Client: The target is a bacterial DUF1902 domain-containing protein.

Target sequence: MPNLLFVRAEWDAEAGVWVATSDDVPGLATEAETMEALSAKLDEMIPELLDANGYPDGSEVSFELLARKFSVAHRRTPA

Starting nanobody sequence: EVQLVESGGGLVQAGGSLRLSCVASGITLDHRFSAWYRQPPGNERDWVATINKGNGPRADSVKGRFTVSRDNAKNTLYLQMNSLEPEDTATYYCWDYASKIWGQGTLVTVSS

A model of the two together, with the target as the first chain:
């Protein structure tokens, strides 16, 4: 198992949530309305999924959560 | 008591199809995070597919061939397996994240 797991959060504007996935945590698929809520879910889910995937128990698990959001900002037109 | 009971396994020739079922009791599967795993003979358990809100990721080895679904009226998860290969031979388990409960497994054997 890698020493650092990478988790990607992408904004789904249609659903209004951050969607988390990871190539390092097989089966991870979750979402939350805020990054704070998503991070709290991941803290609980990642150890449980690693256990279900048969990884060794009892170790601390380090992960990086990287968020991406595409946005368009509109400027006011000068008079 | 929470139970998950898998069924639908059996012997099938390569290229064939099977549909596995996982019937839950003691919990309602609607809106729950559930998954299918498999354990090939003499090997470790592997993740196969996840269902969360009616869809979810699948392992690269089964992409395009396996589909996971849920029938909330029957409180049942399904795994539709198409284009089966001998490497798909394994005991298949369903798992519920919130309860941490595993099913007893159903054996799938794919002959060449």
């Amino acid at each position: 198992m890698p020493n650092l797991l990478f988790v990607r959060a992408e904004w789904d504007a249609e659903a209004g949530v951050w969607v988390a996935t990871s190539d390092d945590v097989p089966g991870l698929a979750t979402e939350a309305e805020t990054m704070e809520a998503l991070s709290a879910k991941l803290d609980e889910m990642i150890p449980e999924l690693l256990d279900a995937n048969g990884y060794p128990d009892g170790s601390e698990v380090s992960f990086e959560l990287l968020a991406r959001k595409f946005s368009v900002a509109h400027r006011r037109t000068p008079a | 008591e929470v139970q998950l009971v898998e069924s639908g396994g059996g012997l099938v020739q390569a290229g064939g199809s099977l549909r596995l079922s996982c019937v839950a009791s003691g919990i309602t599967l609607d809106h729950r995070f559930s998954a299918w795993y498999r354990q090939p003979p003499g090997n470790e358990r592997d993740w196969v597919a996840t269902i969360n809100k009616g869809n979810g990721p699948r392992a690269d080895s089964v992409k395009g061939r396996f589909t996971v679904s849920r029938d909330n009226a029957k409180n049942t998860l399904y795994l539709q397996m198409n284009s089966l290969e001998p490497e798909d031979t394994a005991t298949y388990y369903c798992w519920d994240y919130a309860s941490k409960i595993w099913g007893q497994g159903t054996l799938v054997t794919v002959s060449s």

Consultant: Every structure and outcome here comes from comparing computed models of the complex, with nothing measured.

Client: The first mutant gives the binder glutamate in place of Arg32, arginine in place of Lys53, histidine in place of Asn55 and leucine in place of Tyr97. How does it fare?

Consultant: It is a better predicted binder and becomes the parent, the design that further changes build on. In CDR3, Leu97 lies against the target's Met45 and Glu48, as tyrosine did. In CDR2, His55 gains contact with target Glu31, while Arg53 loses lysine's salt bridge to it and sits near the target's like-charged Lys41. Position 32 has no steady contact either way. These contacts don't clearly explain the gain.

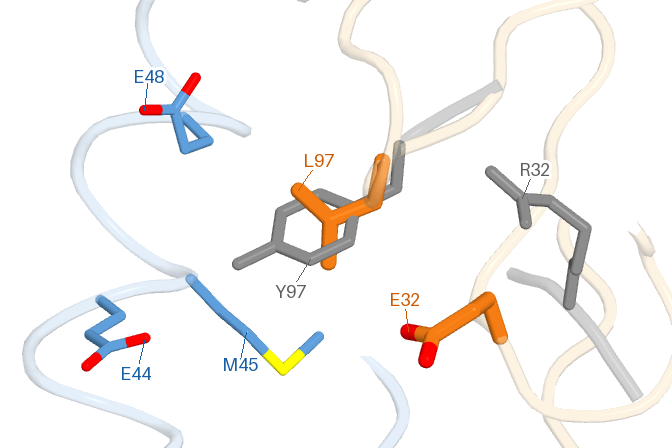
Leucine in place of Tyr97 and glutamate in place of Arg32, with old side chains gray, new ones orange, and target Glu44, Met45 and Glu48 blue. Dashes in these pictures mark polar contacts in a single prediction; some don't hold up in repeat predictions, and the text doesn't count them.

Client: What about tyrosine in place of Phe33, asparagine in place of His55 and histidine in place of Trp95?

Consultant: That is a predicted loss. Trp95 covers Glu48, Leu49 and Ala52 on the target's helix, whereas the smaller, more polar histidine only grazes Ala52, a likely cost. Position 55 also loses target Glu31, and Tyr33 keeps target Met45 and Leu49 but loses Gly27.

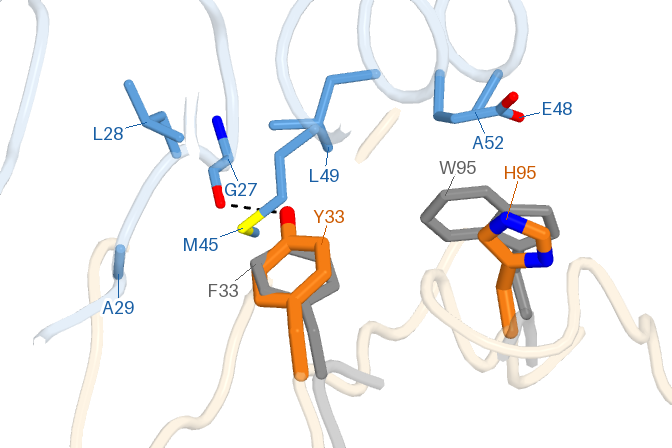
Tyrosine in place of Phe33 and histidine in place of Trp95, with target Gly27, Met45, Leu49 and Ala52.

Client: And valine in place of Thr50, tyrosine in place of His55, serine in place of Pro57 and phenylalanine in place of Ala59?

Consultant: It underperforms in silico. Tyr55 spreads over the target's Asp12, Ala15, Val17, Val19 and Glu31, and Phe59 reaches target Thr21 and Ala29. However, Val50 lacks the hydroxyl that bonded to the target's Gly27 backbone, Ser57 loses proline's contacts, and binder Asn52 loses its hydrogen bond to target Glu31. Those losses may outweigh the added packing.

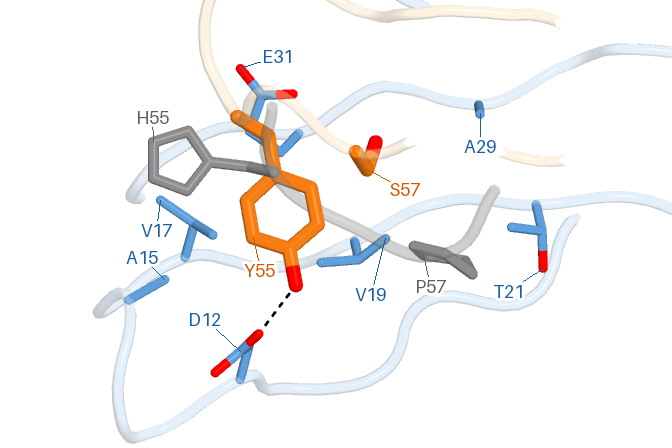
Tyrosine in place of His55 and serine in place of Pro57, with target Asp12, Val19, Thr21 and Glu31.

Client: Suppose the binder has tyrosine in place of Phe33 and threonine in place of Asn52.

Consultant: This is a predicted gain, and both changes carry forward. Tyr33 keeps the ring's packing against target Gly27, Met45 and Leu49 and adds a hydrogen bond to the Gly27 backbone, absent in the earlier tyrosine mutant. Thr52 stays against target Ala29 but loses asparagine's hydrogen bonds. The new bond may help, though neither change is isolated.

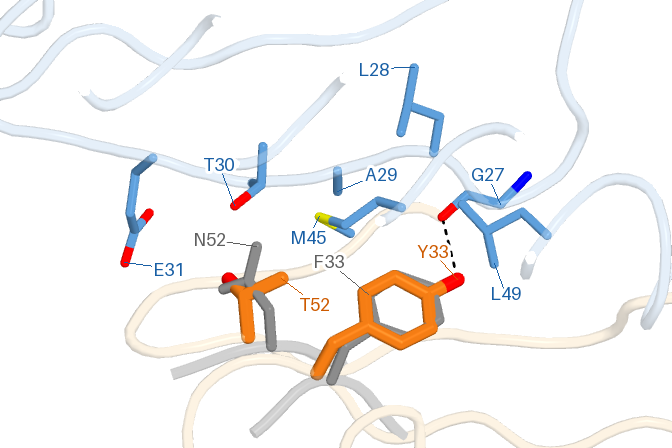
Tyrosine in place of Phe33 and threonine in place of Asn52, with target Gly27, Ala29, Met45 and Leu49.

Client: What comes of asparagine in place of Thr52 with alanine in place of Gly54?

Consultant: The mutant is a poorer predicted binder. Asn52 regains its bond to the target's Ala29 backbone and Ala54 meets target Glu31, but binder Arg53 loses the salt bridge it makes to Glu31 in the current parent. The loop may fit less well overall.

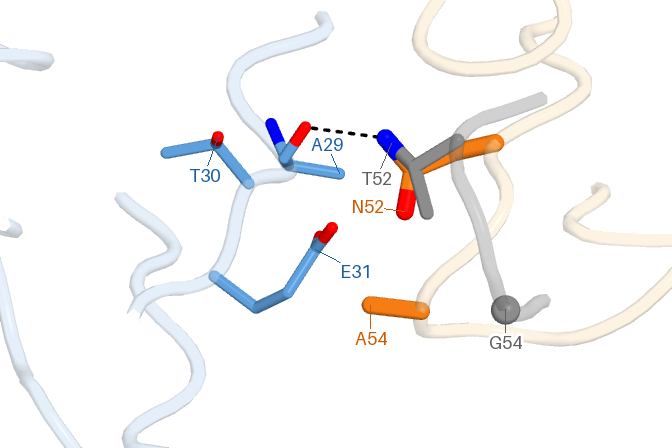
Asparagine in place of Thr52 and alanine in place of Gly54, with target Ala29, Thr30 and Glu31.

Client: How about arginine in place of Tyr33 and aspartate in place of Lys100?

Consultant: The predicted loss is large, and the complex cannot be modelled reliably. Judging from the parent, arginine would bring charge against the target's hydrophobic Met45 and Leu49, and aspartate would turn a salt bridge with target Glu48 into repulsion.

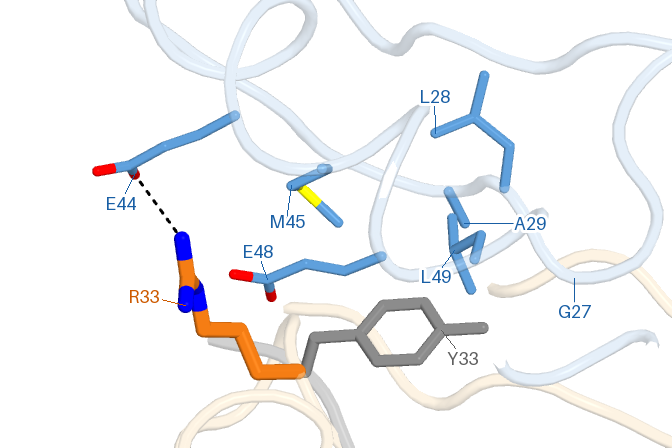
Arginine in place of Tyr33, with target Gly27, Met45 and Leu49.

Client: And valine in place of Pro57 with phenylalanine in place of Ala98?

Consultant: It outperforms the parent in silico and replaces it. Alanine had no steady contact, but Phe98 reaches the target's Glu44 and Met45, and binder Leu97 now meets target Leu49. Val57 keeps target Ala29 while giving up Gly27. Fuller coverage of the helix plausibly helps the pair.

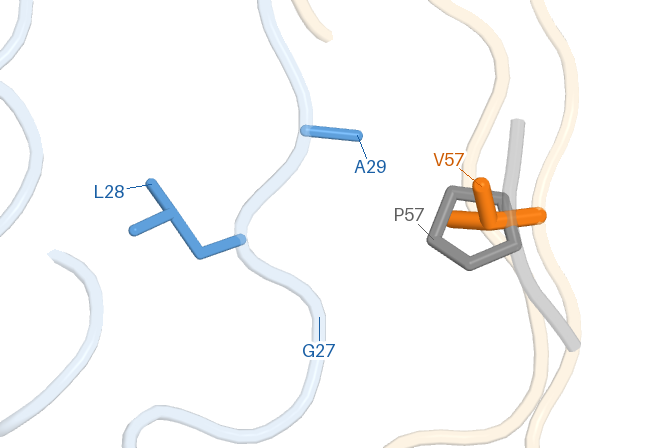
Valine in place of Pro57, with target Gly27, Leu28 and Ala29.

Client: What happens with tryptophan in place of Thr52 and valine in place of Trp95?

Consultant: That is a far poorer predicted binder, with no dependable placement on the target. Tryptophan may be too bulky where Thr52 fits against target Ala29 and Glu31, and valine is probably too short to cover the helix as Trp95 does.

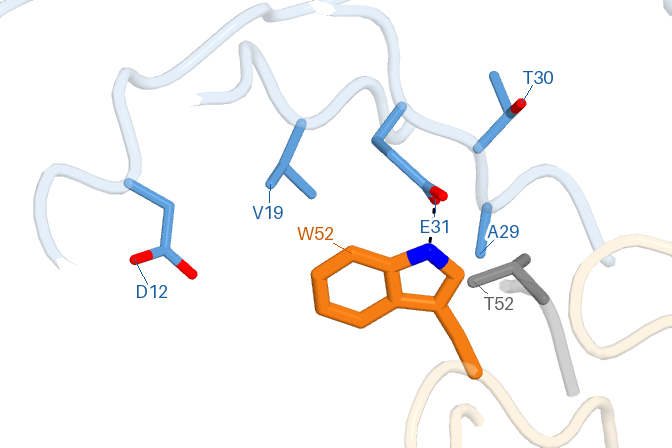
Tryptophan in place of Thr52, with target Ala29, Thr30 and Glu31.

Client: Take glutamine in place of Val57 and valine in place of Phe98.

Consultant: It comes out as a predicted loss. Gln57 only brushes the target around Ala29, where valine was seated. Val98 fails to reach target Glu44 and Met45, and binder Leu97 slips off target Leu49, so both sites appear to lose hydrophobic packing.

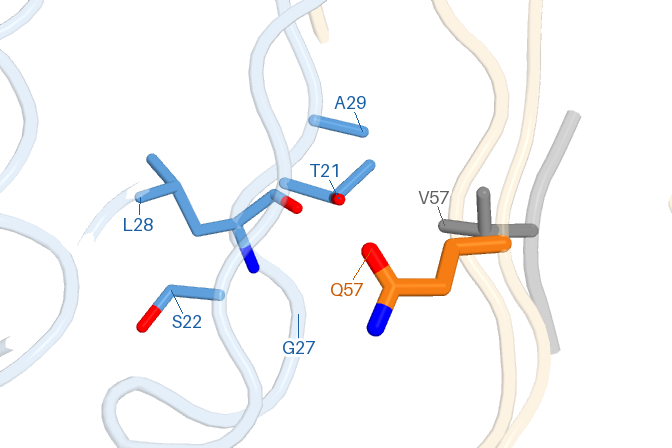
Glutamine in place of Val57, with target Thr21, Gly27, Leu28 and Ala29.

Client: What about aspartate in place of Thr50 and tyrosine in place of Phe98?

Consultant: This mutant underperforms by a wide margin in silico, and its model is too uncertain to show contacts. Thr50 lies near target Gly27, where a partly buried charge could be costly. Tyrosine adds a hydroxyl to the ring beside target Glu44 and Met45, and either change could be responsible.

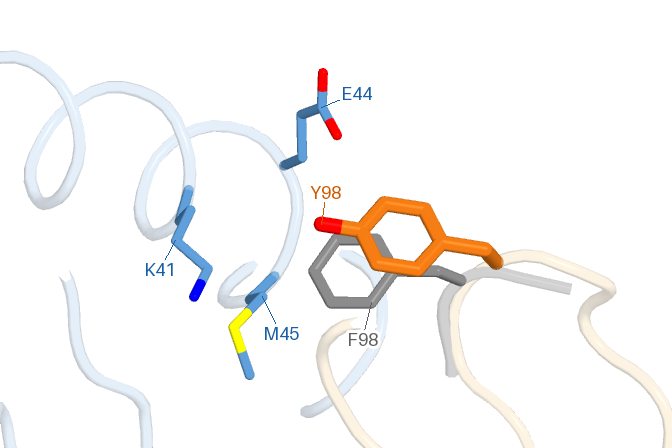
Tyrosine in place of Phe98, with target Lys41, Glu44 and Met45.

Client: And leucine in place of Ser34 with valine in place of Thr52?

Consultant: It is a poorer predicted binder. Valine resembles threonine in shape and still meets target Ala29, but loses the hydrogen bond to Glu31, suggesting that the hydroxyl matters. Binder His55 and Val57 also lose packing. Position 34 has no steady target contact with either residue.

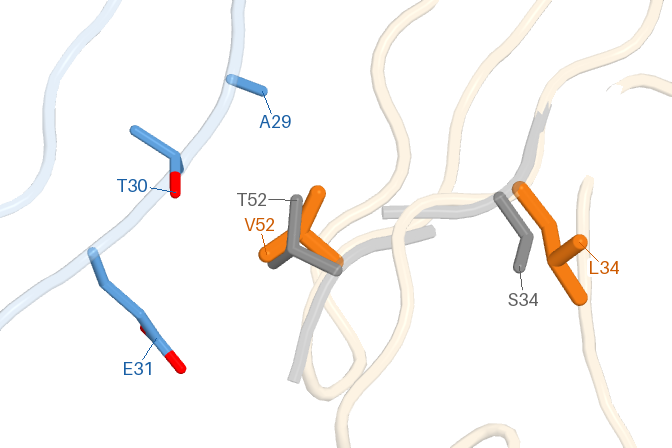
Valine in place of Thr52 and leucine in place of Ser34, with target Ala29, Thr30 and Glu31.

Client: How do isoleucine in place of His31, leucine in place of Ser34 and histidine in place of Gly54 fare?

Consultant: They give a predicted gain, making this mutant the parent. His54 keeps glycine's backbone hydrogen bond to target Glu31, adds a side-chain bond to it, and rests against both Glu31 and Ala15. Elsewhere, binder Lys100 gains a salt bridge to target Glu44, and binder Arg53 leaves both the target's like-charged Lys41 and a salt bridge with Glu33. Binder positions 31 and 34 stay out of steady contact, so His54 is the likeliest contributor, though indirect effects are possible.

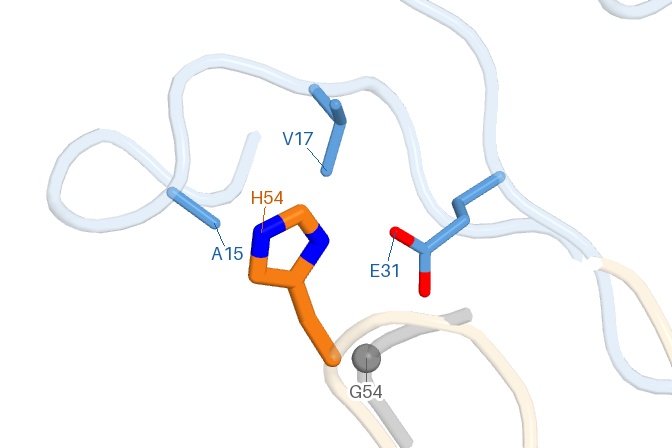
Histidine in place of Gly54, with target Ala15, Val17 and Glu31.

Client: What of leucine in place of Tyr33 and leucine in place of Arg53?

Consultant: That brings a large predicted loss. Leu33 retains target Met45 and Leu49 but loses Gly27 and Ala29, including the hydrogen bond to the Gly27 backbone. Position 53 only skims target Glu31 before and after, which points to the missing tyrosine as the probable cause.

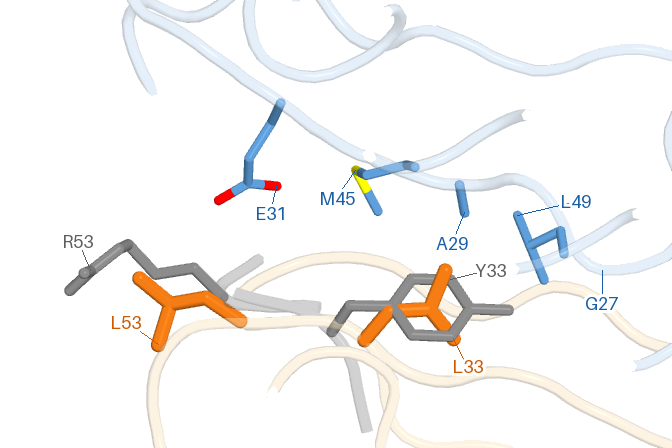
Leucine in place of both Tyr33 and Arg53, with target Gly27, Ala29, Glu31, Met45 and Leu49.

Client: Consider asparagine in place of Thr52, lysine in place of Arg53 and isoleucine in place of Lys100.

Consultant: In silico, it underperforms. Isoleucine cannot form Lys100's salt bridges to target Glu44 and Glu48, a plausible cost. Asn52 trades packing against target Ala29 for a bond to its backbone, and position 53 remains marginal.

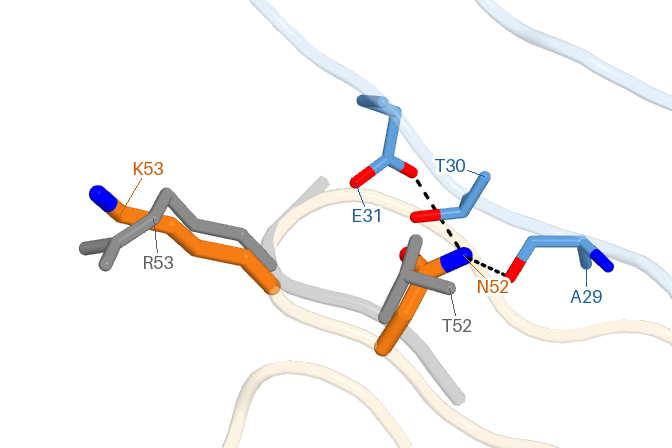
Asparagine in place of Thr52 and lysine in place of Arg53, with target Ala29, Thr30 and Glu31.

Client: And serine in place of Thr52, aspartate in place of Arg53 and proline in place of Val57?

Consultant: The result is a much poorer predicted binder. Ser52 and Pro57 both lose target Ala29, and position 52 no longer hydrogen bonds to target Glu31. Asp53 hardly contacts that glutamate but brings negative charge near it. Together they seem to loosen CDR2 from the target.

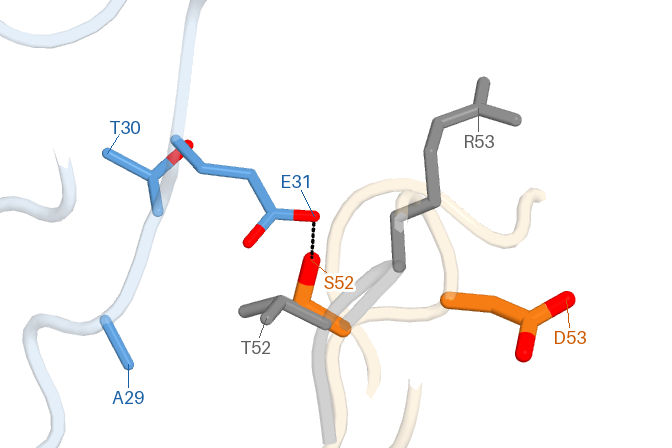
Serine in place of Thr52 and aspartate in place of Arg53, with target Ala29, Thr30 and Glu31.

Client: What about arginine in place of His54 and glycine in place of Trp95?

Consultant: It is a large predicted loss. Arg54 forms a salt bridge with target Glu31 but gives up histidine's packing and hydrogen bonds. Gly95 loses all of tryptophan's contact with the helix, and binder Tyr33 comes off target Ala29 and Leu49. Removing so large a ring probably leaves a cavity.

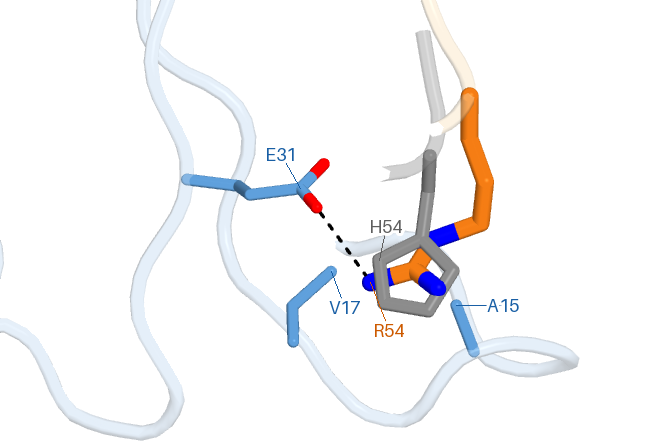
Arginine in place of His54, with target Ala15, Val17 and Glu31.

Client: Suppose there is alanine in place of Leu97 and tyrosine in place of Phe98.

Consultant: That makes a poorer predicted binder. The parent's pair covers target Glu44, Met45, Glu48 and Leu49, while neither replacement holds a steady contact. Alanine is presumably too short, but the contacts don't reveal why tyrosine disengages.

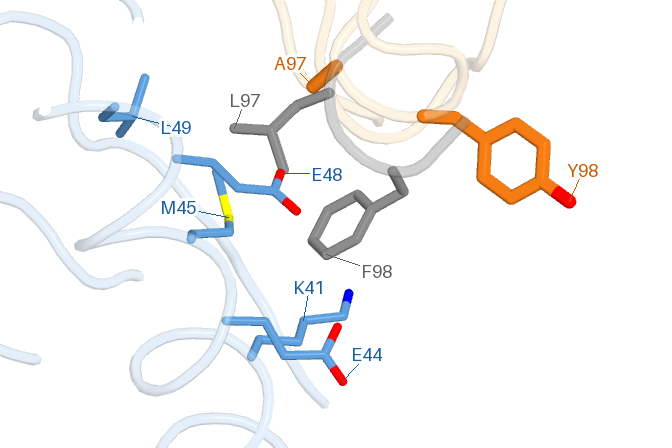
Alanine in place of Leu97 and tyrosine in place of Phe98, with target Glu44, Met45, Glu48 and Leu49.

Client: And tryptophan in place of Tyr33, phenylalanine in place of Arg53 and tryptophan in place of Phe98?

Consultant: It underperforms the parent in silico. Trp33 bonds to the target's Ala29 backbone and loses Gly27, Trp98 adds contact with target Lys41, and Phe53 stays peripheral. Binder Arg45 loses target Ala52, and binder Lys100 its bridge to target Glu44, so the larger rings may shift how the binder sits.

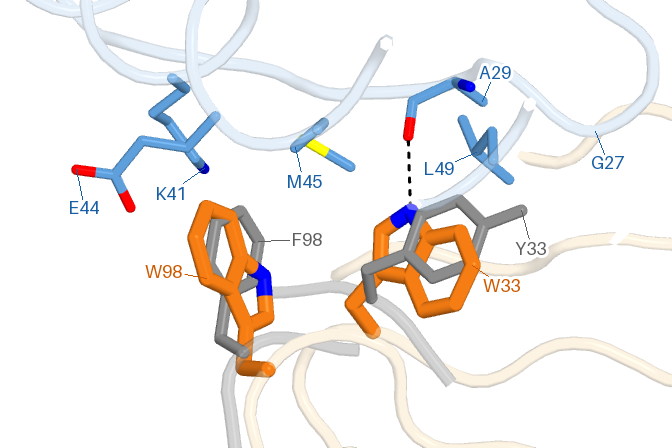
Tryptophan in place of both Tyr33 and Phe98, with target Gly27, Ala29, Lys41, Glu44 and Met45.

Client: Which design is best overall?

Consultant: The parent that gained Ile31, Leu34 and His54 is best, a far better predicted binder than the start, with a confidently modelled interface. It also carries Glu32, Tyr33, Thr52, Arg53, His55, Val57, Leu97 and Phe98.

Final sequence: EVQLVESGGGLVQAGGSLRLSCVASGITLDIEYLAWYRQPPGNERDWVATITRHHGVRADSVKGRFTVSRDNAKNTLYLQMNSLEPEDTATYYCWDLFSKIWGQGTLVTVSS

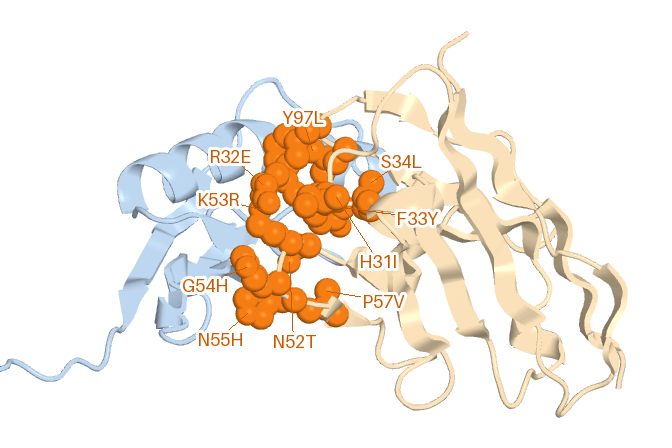
The final complex, with the target pale blue, the binder pale orange and side chains that differ from the start as orange spheres.

Client: So what does this target want from a binder?

Consultant: The predictions favor hydrophobic cover for the target's helix around Met45, Leu49 and Ala52, supplied by binder Trp95, Leu97 and Phe98. Tyrosine suits binder position 33, where it spans from that helix to the target's Gly27 backbone. Complementary charges border the patch: binder Lys100 pairs with target Glu44 and Glu48, and binder Glu32 with target Lys41. In the binder's framework, Tyr37, Arg45 and Trp102 gather around target Ala52, while Trp47 covers target Pro26 and Gly27.

In CDR2 they favor compact Thr52 and Val57 against target Ala29, with Thr52, His54 and His55 hydrogen bonding to target Glu31. They disfavor shrinking binder positions 95, 97 or 98, losing the ring at 33 or the positive charge at 100, and placing bulk at 52 or aspartate at 50 or 53. Since every mutant combines changes, these preferences for single positions remain inferences.